The surface this binder covers on the ribonuclease P protein component of an unclassified Candidatus Gracilibacteria bacterium is made of a helix near the N-terminus, the neighboring β-strands and the loops around them. The binder is a 63-residue helical miniprotein. Every structure and outcome here comes from computational prediction, and no binding has been measured.

Target sequence: MLKKKFRLREREVKRVLQKGEPFFSYDVVLNTKRNNFNYNRFAIVISSKSVYSNVERNFFRRRFYDFISKSEIQKKGNDFVFVVKTKVKLDKKNILSLKSFYKNLNFLINKI

Starting binder: MREDFGEEYADAIYNLTDGMDFDPDSKDYKIFVSLVKEFAEENGDTLTPEEVVRYVYAEFLFQ

Predicted complex (target, then binder):
Amino acid sequence: MLKKKFRLREREVKRVLQKGEPFFSYDVVLNTKRNNFNYNRFAIVISSKSVYSNVERNFFRRRFYDFISKSEIQKKGNDFVFVVKTKVKLDKKNILSLKSFYKNLNFLINKI
Amino acid sequence: MREDFGEEYADAIYNLTDGMDFDPDSKDYKIFVSLVKEFAEENGDTLTPEEVVRYVYAEFLFQ
């Protein structure tokens, strides 16, 4: 589980979305922006427009933080915001939905 | 997006929403465009159309 120090807050997320550089997969967009630290920070945005249930959004956020904590990212000093596209329907009870979620995240990590 | 709102804003909206697969026929798209127009009227003197659109989109995601 990713430590809170490495998580972006809402104000910081908005700044990355406003001024960052985008990278695309089928279901997820990654926005990147240089920060002033010697470590990376992360967030995922899963809007109610994509997934209505707050419980289900939190499930995928926790899975995201776990994924990131196990990832090896060479770049340092960047803020990374992943956005699940609004058309995407995430379902914690569907193994294919989970596999697609990780596939998109892994694709984007390897692209940066 | 119509001539009344300006072609620069129409282009900026299209560039962002196309990359996000945002359906231009959806109710949410229409709400988003309305928010861009409102924010542009308040801040268009100091921000480029792209900056306005991205600012509104970031806020829209937390609605």
């Amino acid at each position: 589980m990713l430590k809170k120090k490495f998580r972006l807050r809402e104000r910081e997320v908005k700044r990355v979305l406003q001024k960052g550089e985008p990278f695309f997969s089928y279901d997820v967009v990654l926005n990147t922006k240089r920060n002033n630290f010697n470590y990376n920070r992360f967030a995922i945005v899963i809007s109610s427009k994509s997934v209505y249930s707050n419980v289900e959004r939190n499930f995928f956020r926790r899975r995201f933080y776990d994924f990131i904590s196990k990832s090896e990212i060479q770049k340092k000093g960047n803020d990374f915001v992943f956005v699940v596209k609004t058309k995407v329907k995430l379902d914690k009870k569907n193994i294919l939905s989970l596999k697609s979620f990780y596939k998109n995240l892994n694709f984007l990590i390897n692209k940066i | 997006m119509r001539e009344d709102f300006g072609e620069e804003y129409a282009d900026a909206i299209y560039n962002l929403t196309d990359g996000m697969d945002f359906d231009p026929d959806s109710k949410d798209y229409k709400i988003f465009v309305s928010l861009v127009k409102e924010f542009a009227e308040e801040n268009g003197d100091t921000l480029t159309p792209e900056e306005v659109v991205r600012y509104v989109y970031a806020e829209f995601l937390f609605q």

Each mutant is built on, and compared with, the best design so far, which I call the template.

## Mutant 1: Y55E, L61K, F62Y

These edits put charges on binder helix 3 and add a hydroxyl to F62. The starting design has no reliable placement on the target, so the old residues have no assignable contacts. Predicted affinity is lower, and the edits are dropped. The mutant's placement is also uncertain, leaving no structural explanation.

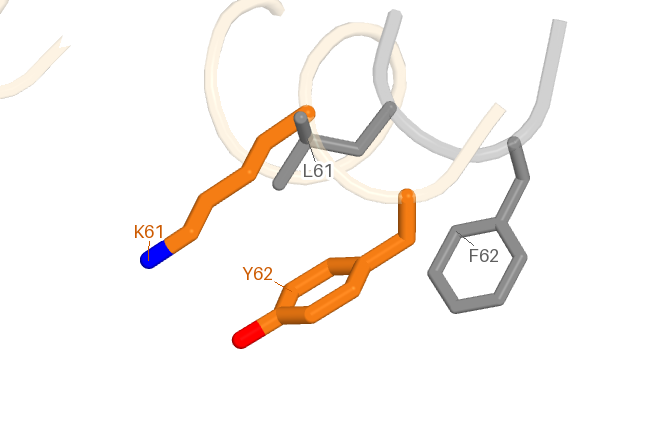
F62Y and L61K with the old binder laid onto the new pose, old side chains gray and new ones orange; target residues, blue in other close-ups, are too distant to appear. Each close-up shows one of several predicted models, with close polar atoms joined by dashes; the text counts only contacts that most of the models share.

## Mutant 2: R54Y, F62I

Helix 3 trades an arginine for a tyrosine and a phenylalanine for an isoleucine, neither old residue having a known partner. The pair is computed to be unfavorable. With no dependable binding mode, I can't pin that on either edit, and the template stands.

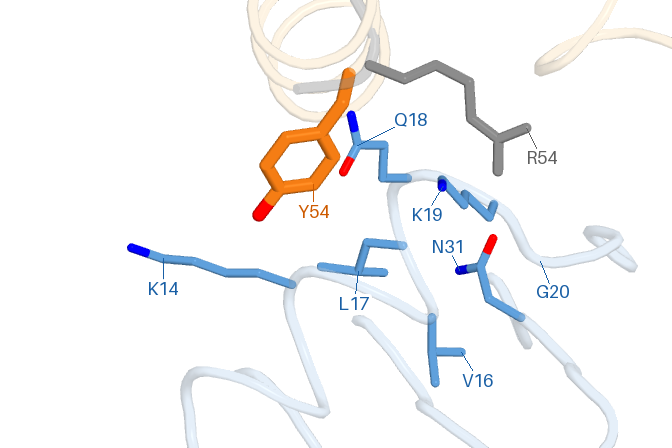
R54Y beside target K14, V16, L17, Q18, K19, G20 and N31.

## Mutant 3: D21G

This edit removes an acidic side chain, its contacts undefined, from the loop after binder helix 1. It is predicted to be deleterious and is set aside. The complex remains too uncertain to say why.

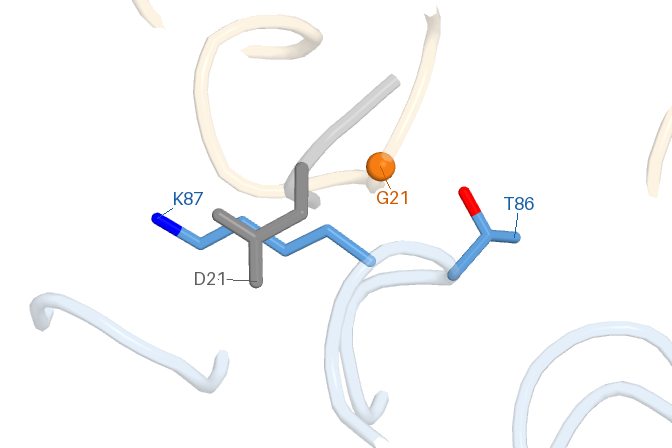
D21G near target T86 and K87, with the old binder laid onto the new pose.

## Mutant 4: D21F, E59Q, L61T

The loop aspartate becomes aromatic, while helix 3 gives up a charge and a leucine. None of the three has established contacts. Predicted affinity is lower, so the template is unchanged. Again there is no trustworthy interface to interpret.

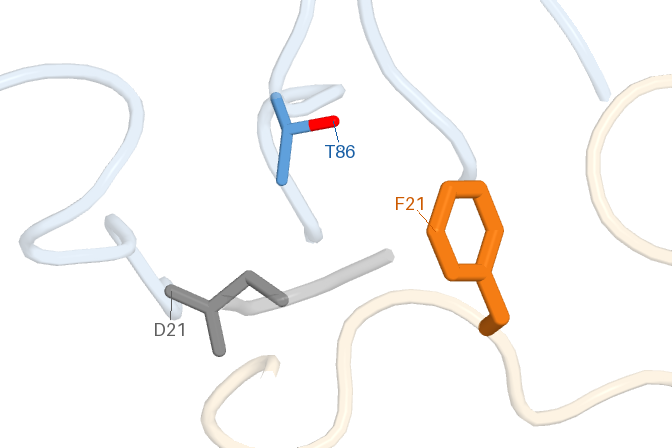
D21F near target T86, with the old binder laid onto the new pose.

## Mutant 5: R54H, E59D

Both edits shorten charged side chains on helix 3, whose partners are unresolved. The combination is computed to be unfavorable and is discarded. The binder still has no settled position, so contacts offer no reason.

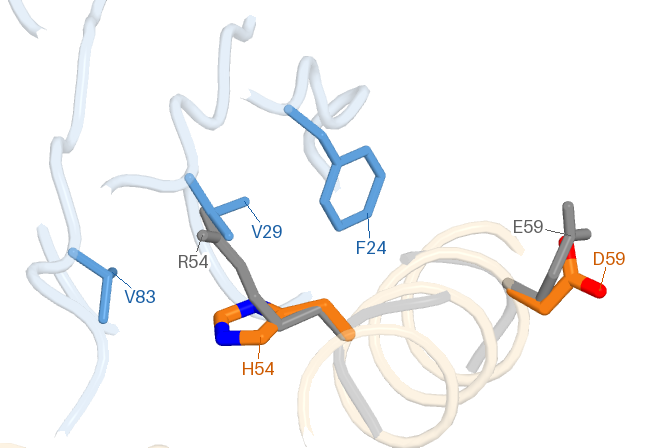
R54H and E59D with target F24, V29 and V83, the old binder laid onto the new pose.

## Mutant 6: M20Y

Tyrosine replaces a methionine without assignable contacts at the end of helix 1. The modelled interface improves, and this becomes the template.

The binder now has a defined position, with Y20 resting against target V29 and V83 and hydrogen-bonding to N31. Tyrosine probably suits this patch of sheet because its rigid ring covers the valines while its hydroxyl reaches a polar neighbor, a combination methionine cannot offer.

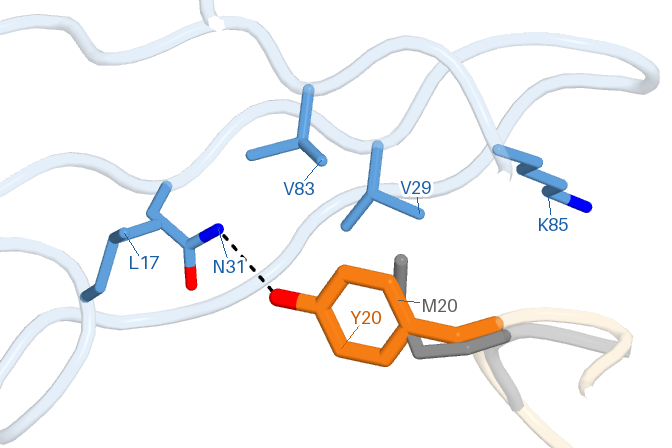
M20Y among target L17, V29, N31, V83 and K85.

## Mutant 7: A58I

Isoleucine enlarges binder A58, which sits on helix 3 against K14, L17 and Q18 of the target helix. Predicted affinity is much lower, and alanine stays. The defined binding mode disappears, which suggests that a β-branched side chain is hard to fit between the helices in this template.

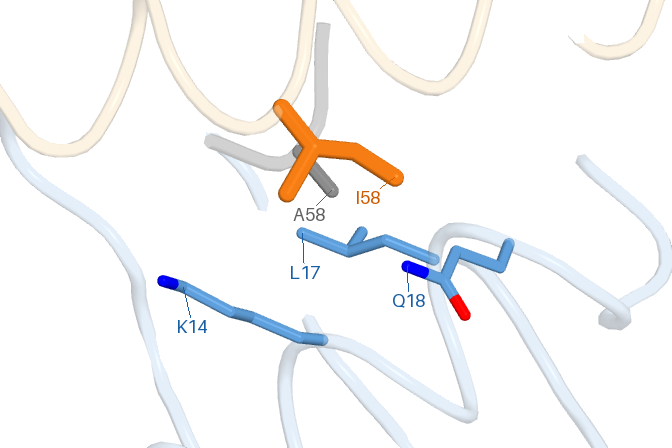
A58I facing target K14, L17 and Q18.

## Mutant 8: G19Y, Y20Q, F62Y

In the template, G19 grazes target F24, V29 and K85, Y20 engages V29, V83 and N31, and F62 lies against E10, V13 and K14. Editing all three is predicted to be strongly deleterious, so none is kept.

The binder can no longer be placed reliably. Loss of the Y20 ring is a plausible cause, but bulk at 19 or the hydroxyl at 62 could contribute.

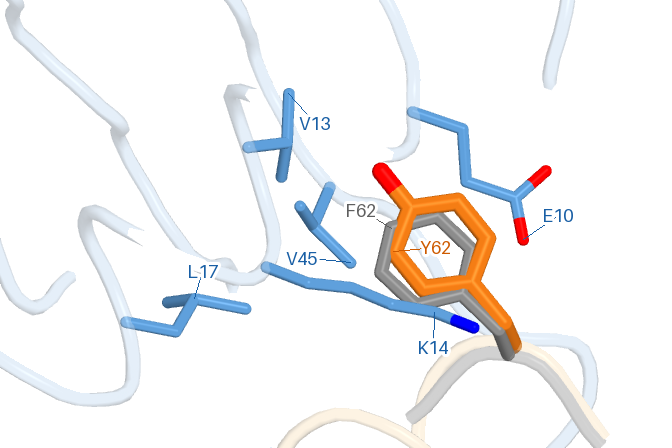
F62Y with target E10, V13, K14, L17 and V45.

## Mutant 9: Y20K, F22T

Lysine replaces the tyrosine lying on target V29 and V83, and threonine replaces loop residue F22, which brushes target T86. The modelled interface deteriorates, and the template is retained.

No clear binding mode survives. Lysine is probably a poor substitute for a flat ring over valines, although its effect isn't separated from that of F22T.

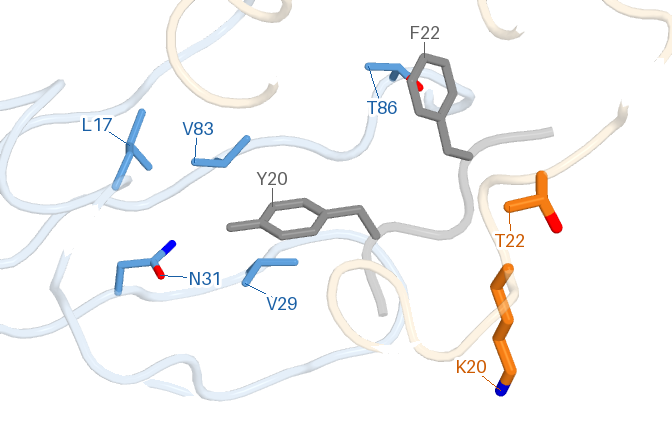
Y20K and F22T laid onto the template's pose, with target L17, V29, N31, V83 and T86.

## Mutant 10: A58R, L61F, F62Y

All three edits enlarge the contact face of helix 3, where A58 meets target K14, L17 and Q18, L61 covers V45 and V83, and F62 meets E10, V13 and K14. The set is computed to be highly unfavorable and goes no further.

Placement becomes uncertain again. I suspect crowding, perhaps with repulsion between the new arginine and target K14, but no single edit can be blamed.

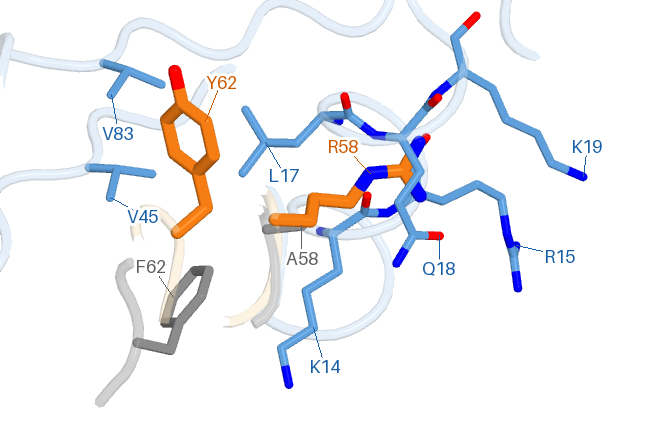
F62Y and A58R laid onto the template's pose, with target K14, R15, L17, Q18, K19, V45 and V83.

## Mutant 11: Y57F, A58I

Binder Y57, which has no persistent target contact, loses its hydroxyl, and A58 grows where it faces target K14, L17 and Q18. Predicted affinity is higher, and both edits enter the template.

I58 touches the same residues as alanine did, but its neighbors rearrange. Binder E51 gains a salt bridge to target K19, and the backbones of E51 and Y55 hydrogen-bond to target Q18. Meanwhile, binder R54, Y55 and E59 stop packing against target K19, Q18 and K14, respectively. Since A58I alone is strongly deleterious in the predictions, Y57F appears to make the difference.

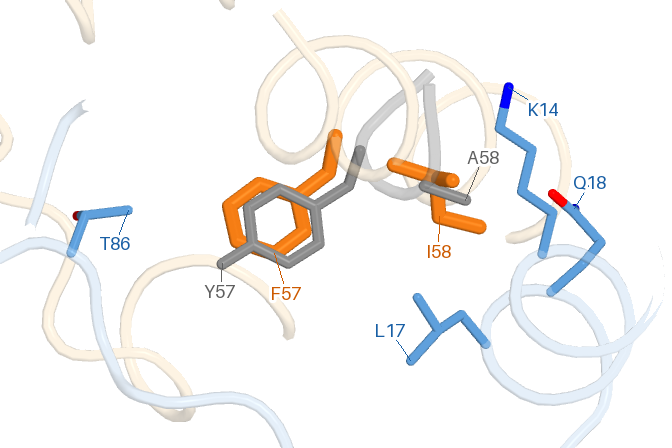
A58I and Y57F with target K14, L17, Q18 and T86.

## Mutant 12: I58A

This edit returns the isoleucine against target K14, L17 and Q18 to alanine, keeping F57. The reversal is predicted to be beneficial and is carried forward.

A58 nestles against K14 and L17. The packing that binder R54, Y55 and E59 lose in mutant 11 comes back, and the polar contacts gained there vanish. Alanine thus beats isoleucine beside either residue at 57, probably by letting the helices sit snugly.

This design differs from mutant 6 only by Y57F, which isolates that edit as favorable in the model. Contacts don't explain it, since F57 has no consistent target partner; an effect on the binder's own packing is possible.

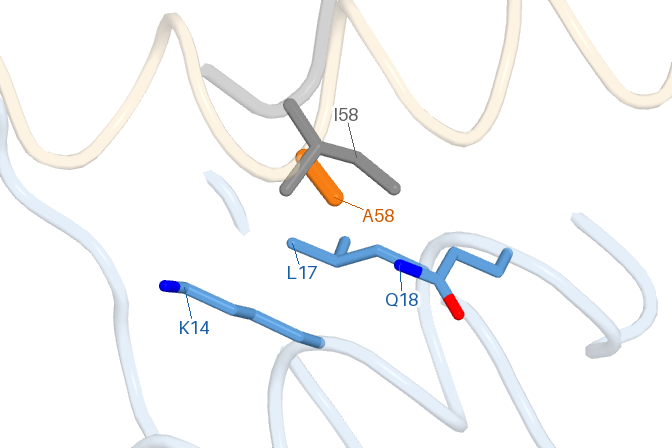
I58A facing target K14, L17 and Q18.

## Mutant 13: F22I

The loop phenylalanine that skims target T86 becomes isoleucine. The edit is predicted to be neutral, and the template keeps F22. Isoleucine makes the same glancing contact, so the aromatic ring seems to add little here.

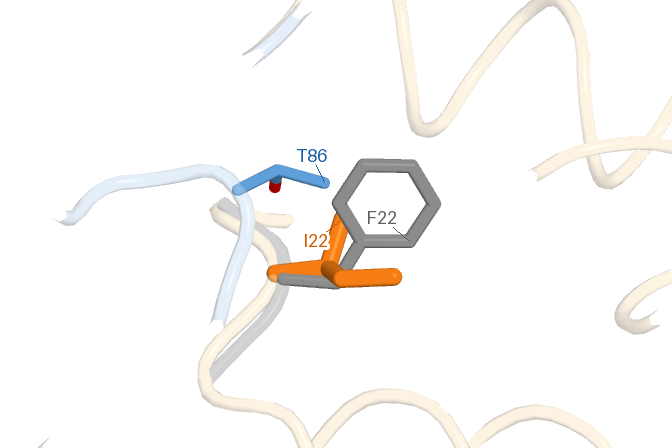
F22I next to target T86.

## Mutant 14: R54I

Isoleucine replaces binder R54, which hydrogen-bonds to the backbone of target L17, Q18 and G20 and lies along Q18 and K19. The modelled interface deteriorates sharply, so arginine remains.

I54 touches L17 and Q18 but makes none of those hydrogen bonds, and binder Y55 loses its packing with Q18. Arginine probably caps the end of the target helix, where exposed carbonyls welcome a positively charged donor. A hydrocarbon side chain cannot do that.

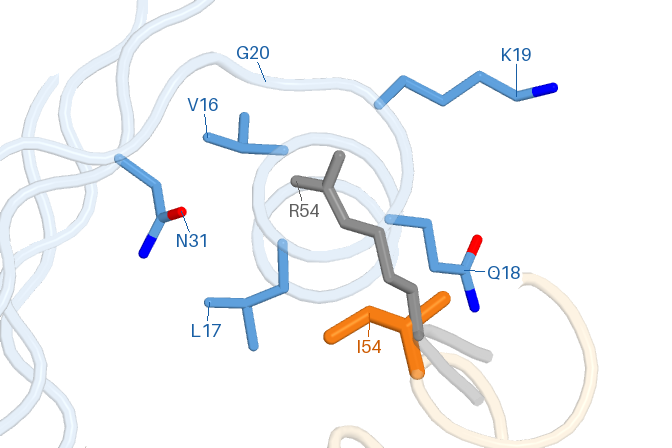
R54I with target V16, L17, Q18, K19, G20 and N31.

## Mutant 15: D21G, D25K, Y55K

In the binder loop, D21 forms salt bridges with target K85 and K87, while D25 has no lasting partner. On helix 3, Y55 leans on target Q18. Together the edits are computed to be favorable, and all three join the template.

The salt bridges go, but the loop now engages target T86: the backbones of binder Y20 and G21 hydrogen-bond to it, including a main-chain pairing from Y20, and F22 packs against it. K55 keeps the Q18 contact. Glycine's flexibility may let the loop settle closer, though the credit cannot be divided. D21G alone is predicted to be deleterious in mutant 3, so any benefit presumably depends on context, perhaps on Y20.

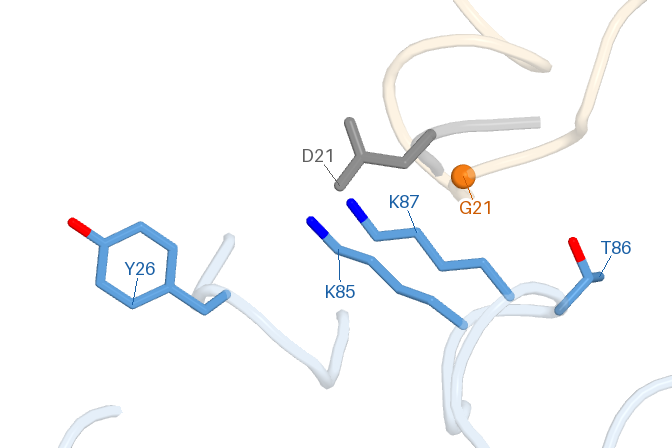
D21G with target Y26, K85, T86 and K87.

## Mutant 16: E8D, I31T, A58I

Binder E8 on helix 1 and I31 on helix 2 make no sustained target contact, whereas A58 sits against target K14 and L17. With these edits, predicted affinity is far lower, and the template holds.

I58 adds contact with Q18, but binder R54 loses its hydrogen bonds to the Q18 and G20 backbone, and K55 comes away from Q18. Extra bulk at 58 probably disturbs the helix cap, consistent with the earlier preference for alanine, although E8D and I31T could also affect the fold.

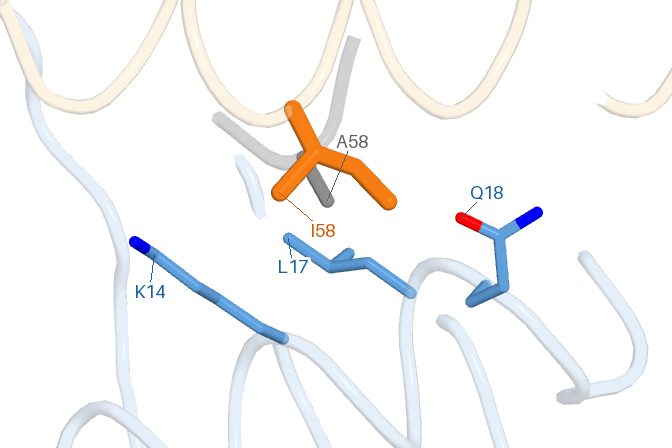
A58I against target K14, L17 and Q18.

## What this target wants

The best design is mutant 15, which carries M20Y, D21G, D25K, Y55K and Y57F. Its interface is modelled with confidence, and its predicted affinity is far higher than the starting design's.

Final binder: MREDFGEEYADAIYNLTDGYGFDPKSKDYKIFVSLVKEFAEENGDTLTPEEVVRKVFAEFLFQ

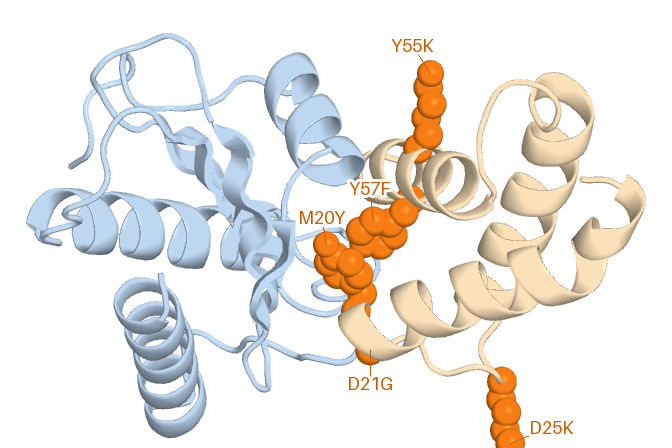
The whole final complex, with the target pale blue, the binder pale orange and side chains that differ from the start as orange spheres.

The predictions favor two anchors on the binder: a tyrosine at 20 that covers target V29 and V83 while bonding to N31, and an arginine at 54 that bonds to the backbone at the end of the target helix. They also favor a small alanine at 58 against target K14 and L17, and phenylalanine over tyrosine at 57, away from direct contact.

The best model keeps hydrophobic L61 on target V45 and V83, F62 on E10, V13 and K14, and acidic E59 paired with K14, though none is tested alone. Its G21 loop meets target T86 through the backbone, while binder D28 and F60 lie against target K49. The changes to avoid, according to the predictions, are added bulk at 58, a hydrophobic replacement for R54 and, on the evidence of combined edits, losing the ring at 20 or altering the L61 and F62 pair.